# Designing a minibinder against GldH

The target was the gliding motility lipoprotein GldH from unclassified Bacteroidota.

Target sequence: MKNSVGLFLLIGLLAVACNRNEPISQFHTFPNATWARFENLDFEFPVEDIEKGYDFTIILKHTAKFPADALSINVVMNTPGGEERIRDHNLFLKDRDGVFIGYETDGIFNRTIKLREGMKFQEPGLVKFDIENLMTKYYTPGIIEIGIVMEVAEE

Starting binder: VSDYDDDDDALYIRQLEDVEDFFADVEDPEERERGLKKLLEQIYRRLARRRRGGDYQELEYLLFNLDNASPEELRKFIQKELEELKKASQ

Modelled complex:
């Protein structure tokens, strides 16, 4: 039965079996397109080849009901070597004219936002991301899905 | 380390200054109280991480006070925290 008890079904997470150089992605889907302030998002990515650089990209799907110019988040990254990196981000979803940015299909806007480029790790293991909602309301409407994609960086 | 940027404090100052607007869409009073405690916990955790390099004794003390706080005490915590954040952003 695919009827989720869906009010708090925050996790449309599907671990993609990674192989070789294929991108690895993880996503969180928000019921009713609404992200509550304390619904923190967790992502994990295995890094095996420390001689390679990696790109990390935020994938965001949202609607026009998003109520601001930018989505404010905090991103915590924990490396396999135990390093913790913390940064706040304002992900602008509207241009200067107040028009939503990105590819739009059937009222859904798709945004791709680089988080890191060419990052190398000192040890193999899990790279972990925690994303916190920093918006000024308890509920943030218009957010359908947030994901992170890890790719091997190009030369 | 860029993790100690004062701009982060300004964001939390704005959130604390408009707490009633933050919870405007939350109708259940018990949910609002739990949410307010979580908001203060989030702010205290970030402050402990920034100013004391993750000193968890201070955080444990703050969490204990939040767990035992009445609504009136929560309001006082908000006022006190706003004053501290504004000083720190100077």
């Amino acid at each position: 039965m695919k009827n989720s008890v869906g009010l708090f079904l925050l996790i449309g997470l599907l671990a993609v079996a990674c192989n070789r150089n294929e991108p690895i992605s993880q996503f969180h889907t928000f019921p009713n397109a609404t992200w509550a302030r304390f619904e923190n998002l967790d992502f994990e990515f295995p890094v095996e080849d420390i001689e390679k650089g990696y790109d990390f990209t935020i994938i965001l799907k949202h609607t026009a009901k998003f109520p601001a110019d930018a989505l404010s988040i905090n991103v915590v990254m924990n490396t396999p070597g135990g390093e913790e990196r913390i940064r706040d981000h304002n992900l602008f979803l509207k241009d200067r004219d107040g028009v939503f940015i990105g590819y739009e299909t059937d009222g859904i806007f798709n945004r791709t936002i680089k988080l890191r480029e060419g990052m190398k790790f000192q040890e193999p293991g899990l790279v972990k991301f925690d994303i916190e909602n920093l918006m000024t309301k308890y509920y943030t409407p218009g957010i359908i899905e947030i994901g992170i994609v890890m790719e091997v960086a190009e030369e | 380390v860029s993790d100690y940027d004062d701009d982060d404090d300004a964001l939390y100052i704005r959130q604390l200054e408009d707490v009633e607007d933050f919870f405007a869409d939350v109708e259940d009073p018990e949910e609002r109280e739990r949410g307010l405690k979580k908001l203060l916990e989030q702010i205290y955790r970030r402050l402990a991480r920034r100013r004391r390099g993750g000193d968890y004794q201070e955080l444990e003390y703050l969490l204990f006070n939040l767990d035992n706080a009445s609504p009136e005490e929560l309001r006082k915590f908000i006022q006190k925290e706003l004053e501290e954040l504004k000083k720190a952003s100077q």

All structures and binding outcomes below were predicted computationally, and none was measured.

## Round 1: phenylalanine in place of Tyr12, alanine in place of Leu62

Binder Tyr12, in helix 1, lay against target Leu134, while Leu62 in helix 4 had no lasting contact. When both mutations were modeled, the complex was stabilized, and this became the parent sequence.

Phe12 kept the contact, and losing the hydroxyl may have suited that nonpolar partner, though neither mutation was tested alone. Binder Leu11 replaced Asp8 against target Asp88, and binder Arg14 reached target Ser72 and Thr136.

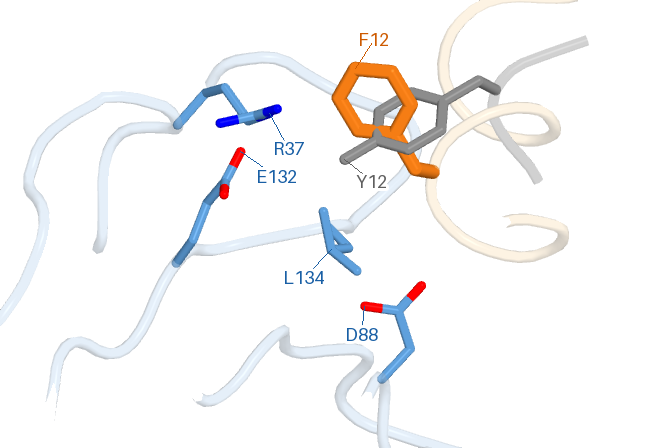
Phenylalanine (orange) in place of Tyr12 (gray), with target Arg37, Asp88, Glu132 and Leu134 (blue). Each close-up shows one of several predicted models, with close polar atoms joined by dashes; the discussion ignores those that don't recur across predictions.

## Round 2: methionine in place of Glu27, aspartate in place of Glu31

Binder Glu31, in helix 3, hydrogen-bonded to target Tyr138 and Tyr139; loop residue Glu27 had no regular partner. The mutations weakened predicted binding. Neither new residue held a contact, and aspartate was probably too short to reach the tyrosines.

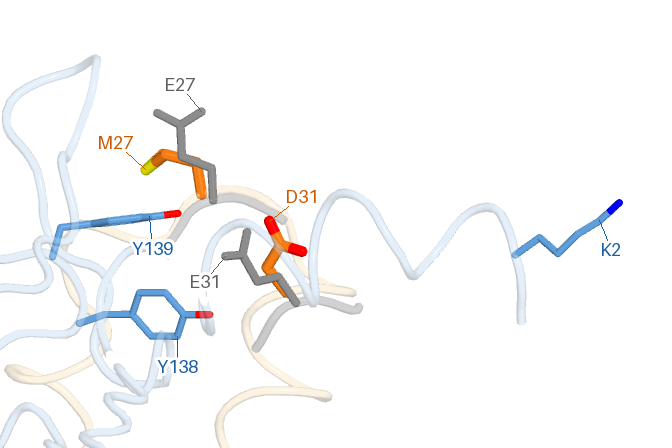
Methionine and aspartate in place of Glu27 and Glu31, with target Tyr138 and Tyr139.

## Round 3: glutamine in place of Leu11

Binder Leu11, in helix 1, rested on target Asp88 and Asn90. The glutamine form was predicted to grip much less tightly. Gln11 hydrogen-bonded to Asn90 but left Asp88, and binder Arg14 and Gln15 lost hydrogen bonds. Nonpolar bulk apparently served this strand better than an amide.

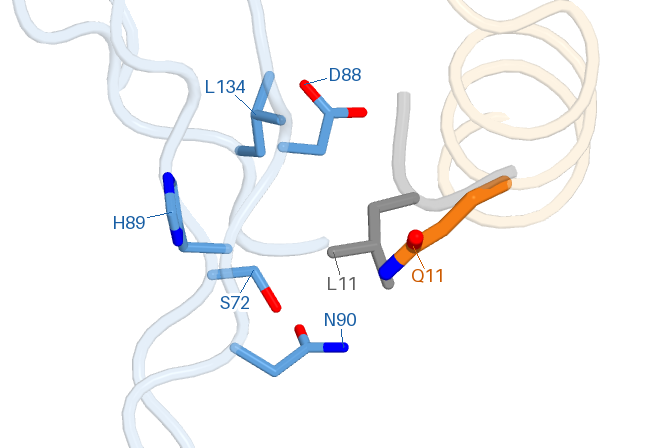
Glutamine in place of Leu11, with target Asp88 and Asn90.

## Round 4: glutamine in place of Leu11, asparagine in place of Arg14

Besides replacing Leu11, this round changed binder Arg14, which touched target Thr136 and hydrogen-bonded to Ser72 and the Leu134 backbone. The modeled complex was destabilized.

Gln11 again bonded to target Asn90, while the short Asn14 found no partner. A new backbone bond between binder Asp3 and target Ile86 may have made the loss milder than in round 3.

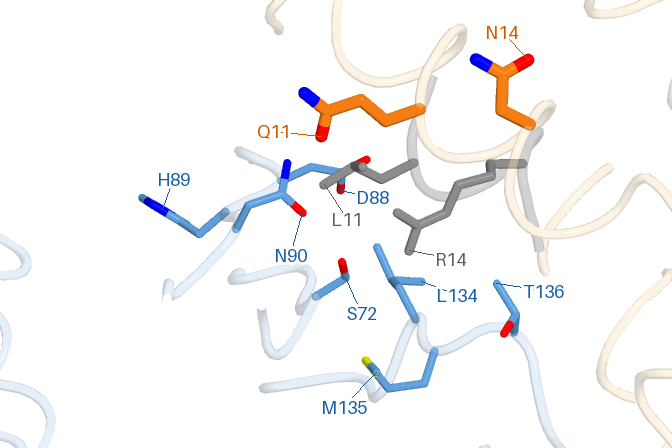
Glutamine and asparagine in place of Leu11 and Arg14, with target Ser72, Asn90, Leu134 and Thr136.

## Round 5: leucine in place of Arg49

Binder Arg49, in helix 3, leaned on target Ile86. Leucine left predicted binding about as it was and was not kept. It covered the same isoleucine, suggesting that the contact needed aliphatic carbon rather than charge.

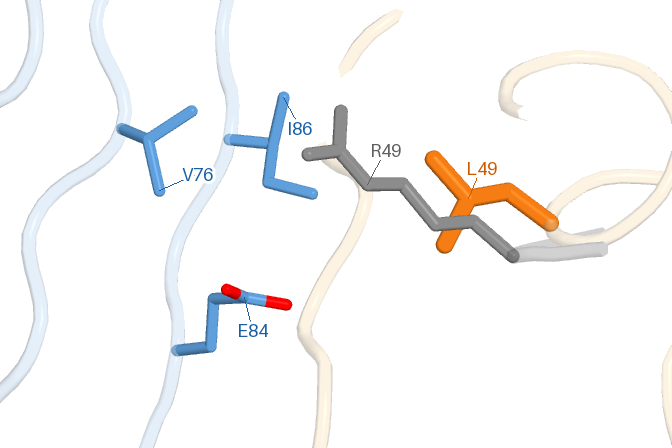
Leucine in place of Arg49, with target Val76, Glu84 and Ile86.

## Round 6: phenylalanine in place of Lys38, aspartate in place of Leu39

Both binder residues, in helix 3, pressed against target Phe38. This form was predicted to hold far more weakly and could not be placed reliably. A carboxylate beside the target's aromatic ring was a plausible cause, but the new phenylalanine could also have crowded it.

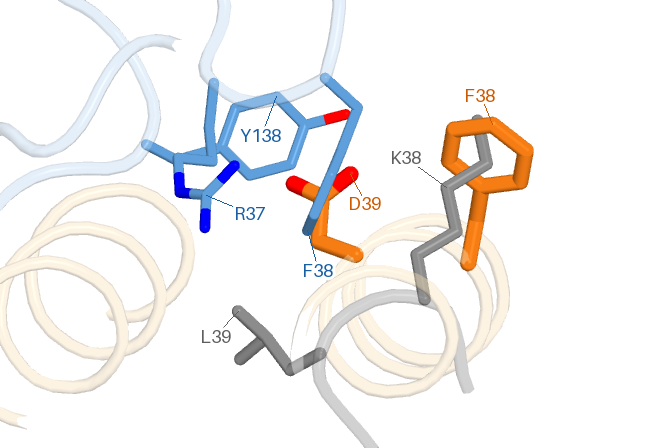
Phenylalanine and aspartate in place of Lys38 and Leu39, with target Arg37, Phe38 and Tyr138.

## Round 7: tyrosine in place of both Val1 and Leu11

Binder Val1 had no lasting contact, and Leu11 lay on target Asp88 and Asn90. When the pair was modeled, the complex was essentially unaffected, so the parent sequence stayed. Tyr1 remained free, while Tyr11 spanned target Asp88, His89 and Asn90. The ring seemingly supplied the packing that glutamine had lacked.

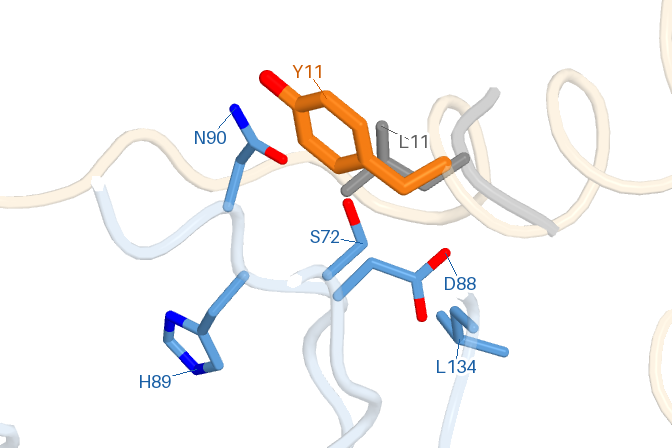
Tyrosine in place of Leu11, with target Asp88, His89 and Asn90.

## Round 8: alanine in place of Phe12

Binder Phe12 sat against target Leu134. Alanine greatly weakened predicted binding. The contact vanished, the binder shifted, and its Leu11 came away from target Asp88 and Asn90. The ring had probably anchored helix 1.

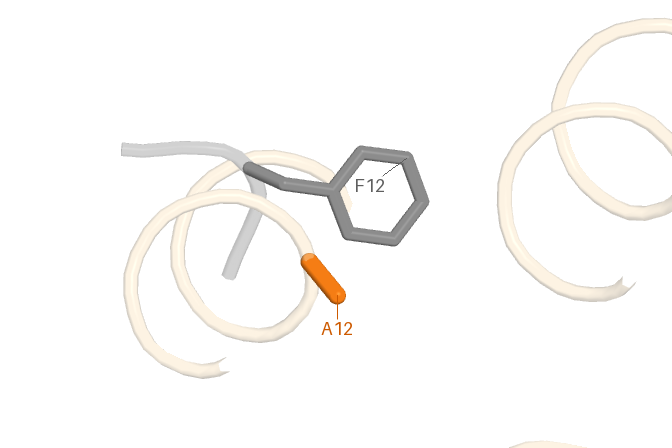
Alanine in place of Phe12.

## Round 9: leucine in place of Tyr4, isoleucine in place of Val26

Both were binder loop residues: Tyr4 grazed target Ile86, and Val26 nestled against target Tyr138 and Tyr139. The predicted grip was far looser, with no dependable binding geometry. Isoleucine may have crowded the tyrosines, although the loss of Tyr4 could equally have mattered.

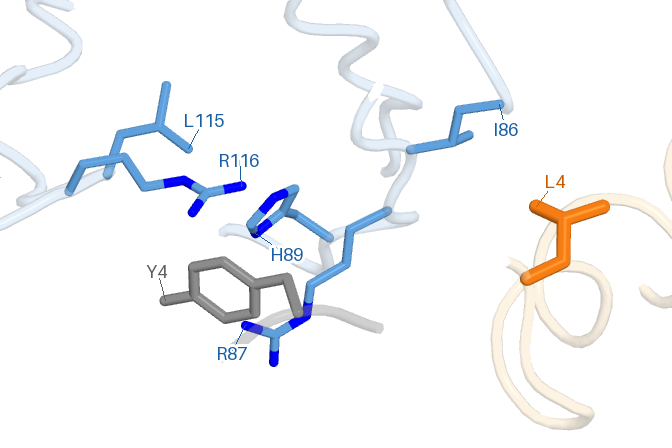
Leucine in place of Tyr4, with target Ile86, Arg87 and His89.

## Round 10: valine in place of Arg46

Binder Arg46, in helix 3, formed a salt bridge with target Asp88. With valine, the modeled complex was destabilized. The short, neutral side chain touched nothing, the binder moved, and its Leu11 and Arg14 lost contacts. The charge pair had likely helped set its orientation.

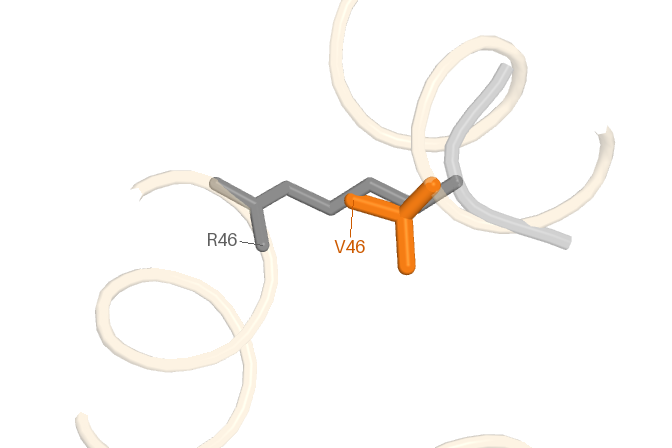
Valine in place of Arg46.

## Round 11: methionine in place of Val26

Binder Val26 lay against target Tyr138 and Tyr139. Methionine sharply weakened predicted binding and left the binder's placement uncertain. As methionine is also hydrophobic, the site probably required valine's compact shape, consistent with round 9.

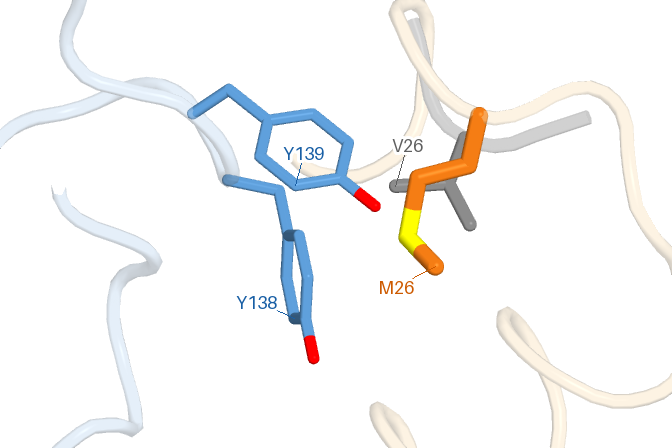
Methionine in place of Val26, with target Tyr138 and Tyr139.

## Round 12: methionine in place of Phe22

Binder Phe22, in helix 2, contacted target Arg37, Thr136, Lys137 and Tyr138, and shared a backbone hydrogen bond with Tyr138. The methionine form was predicted to grip more tightly and became the parent sequence.

Met22 gave up packing against Tyr138 but kept the rest, including the backbone bond. Binder Leu11 and Gln15 now met target Ser72, while binder Arg14 left Ser72 and Thr136. A flexible, still nonpolar side chain may have let helix 1 settle more favorably.

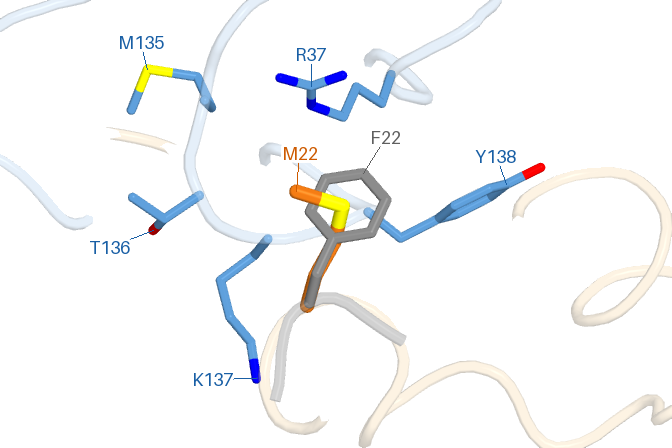
Methionine in place of Phe22, with target Arg37, Thr136, Lys137 and Tyr138.

## Round 13: glutamate in place of Asp25

Binder Asp25, in a loop, formed a salt bridge with target Lys137. When glutamate was modeled, stability hardly changed, and it was not kept. Glu25 only brushed target Lys137 and Tyr139. The bridge seemed dispensable, perhaps offset by a new contact between binder Phe23 and target Phe38.

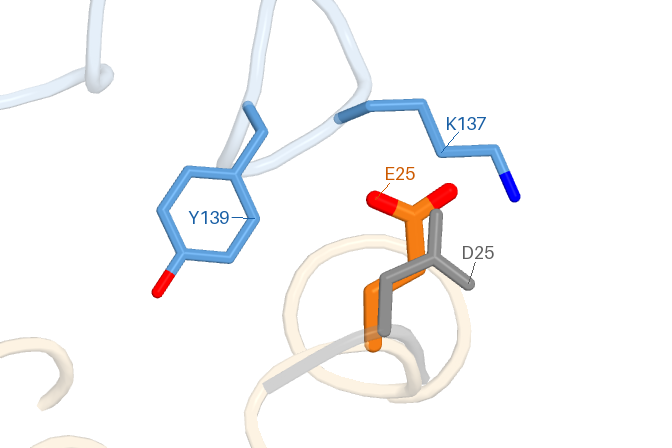
Glutamate in place of Asp25, with target Lys137 and Tyr139.

## Round 14: glutamate in place of Asp25, valine in place of Leu66

The mutation at the Asp25 salt bridge was paired with one at binder Leu66, which sat in helix 4 without a target partner. Predicted binding stayed about level, and neither was kept. Val66 made no contact, and the bridge was lost again, this time without the Phe23 gain, so it probably contributed little.

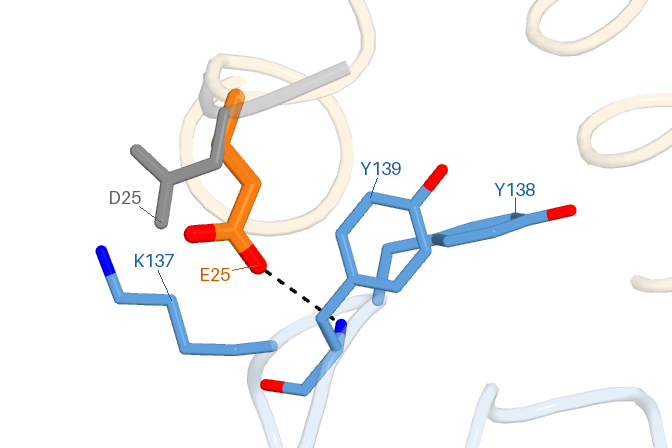
Glutamate in place of Asp25, with target Lys137, Tyr138 and Tyr139.

## Round 15: threonine in place of Gln15

Binder Gln15, in helix 1, hydrogen-bonded to target Ser72 and lay against Thr136. The threonine form was expected to grip far less tightly. Thr15 reached neither, and binder Leu11 lost target Ser72 and Asp88. Threonine was likely too short, and its branching also suits helices poorly.

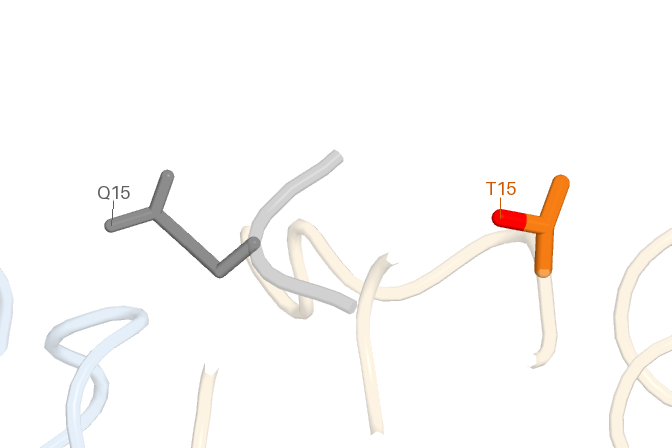
Threonine in place of Gln15.

## Round 16: threonine in place of Ser70

Binder Ser70 sat in a loop without lasting target contact. The modeled complex was virtually unaffected, and the parent sequence stayed. Thr70 was likewise unengaged, which probably explained the tolerance.

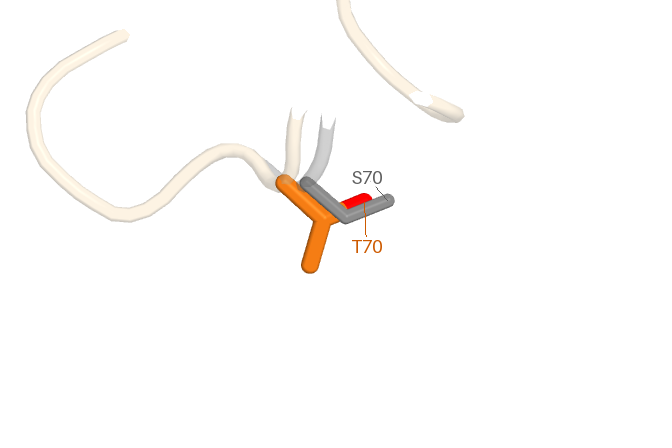
Threonine in place of Ser70.

## Round 17: leucine in place of Asp8

Binder Asp8, early in helix 1, lightly touched target Ile86, Arg87 and Asp88. Leucine weakened predicted binding severely. It lay against Asp88, but binder Val1, Ser2 and Asp3 lost their hydrogen bonds to target Glu84. Aspartate often stabilizes helix starts and may have positioned this N-terminal tail.

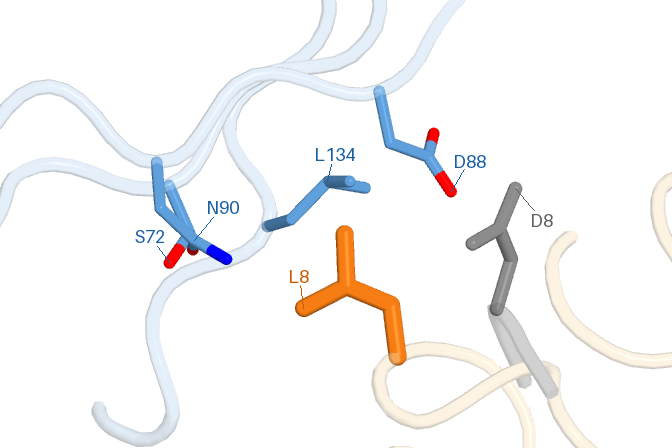
Leucine in place of Asp8, with target Ser72, Asp88, Asn90 and Leu134.

## Round 18: glutamine in place of Met22

Binder Met22 fitted against target Arg37, Thr136 and Lys137, with its backbone bonded to Tyr138. The glutamine form was predicted to hold much less tightly, and its position could not be trusted. Glutamine is similar in length, so the site probably needed the nonpolar character shared by methionine and phenylalanine.

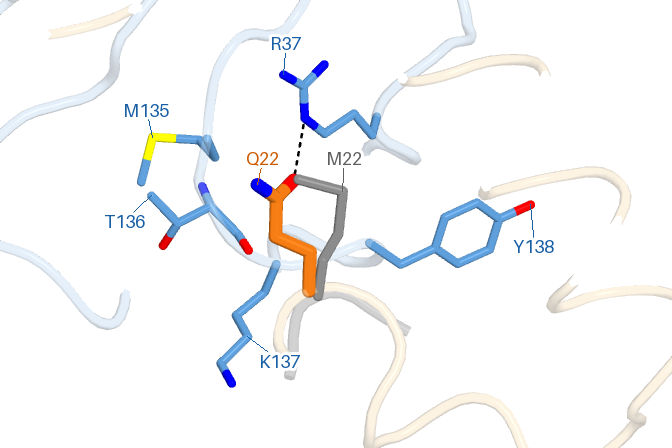
Glutamine in place of Met22, with target Arg37, Thr136, Lys137 and Tyr138.

## The final design

The best design came from round 12 and carried Phe12, Met22 and Ala62. It was predicted to bind far better than the starting binder, through a confidently modeled interface.

Final binder: VSDYDDDDDALFIRQLEDVEDMFADVEDPEERERGLKKLLEQIYRRLARRRRGGDYQELEYALFNLDNASPEELRKFIQKELEELKKASQ

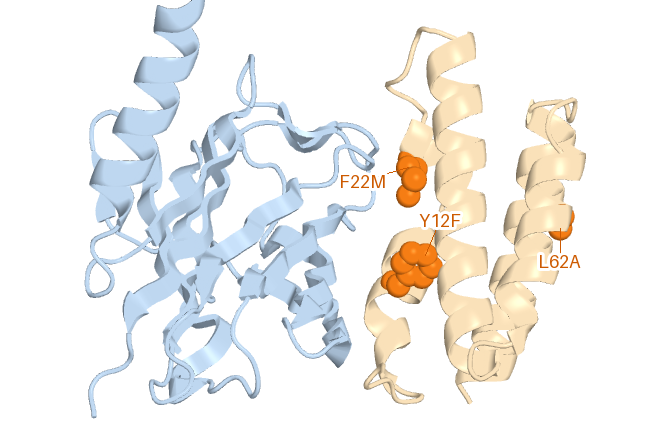
The final complex, with the target pale blue, the binder pale orange and the mutated side chains as orange spheres.

## What GldH wants from a binder

Along the target's Leu134 to Tyr139 stretch, the predictions favored well-fitted hydrophobic binder residues: an aromatic ring at 12, methionine at 22 and a compact valine at 26. Glutamate at 31 appeared to supply the reach needed to bond to the target's tyrosines, and binder Lys38 and Leu39 covered target Phe38.

On the target's strands, they favored leucine or tyrosine at binder position 11, glutamine at 15 for target Ser72, and arginine at 46 for target Asp88. Aspartate at 8 seemed to keep the binder's tail bonded to target Glu84. Binder positions 25, 49, 66 and 70 tolerated the replacements tried.

The predictions argued against glutamine at 11 or 22, shortened side chains at 12, 15 or 46, extra bulk at 26, and leucine at 8.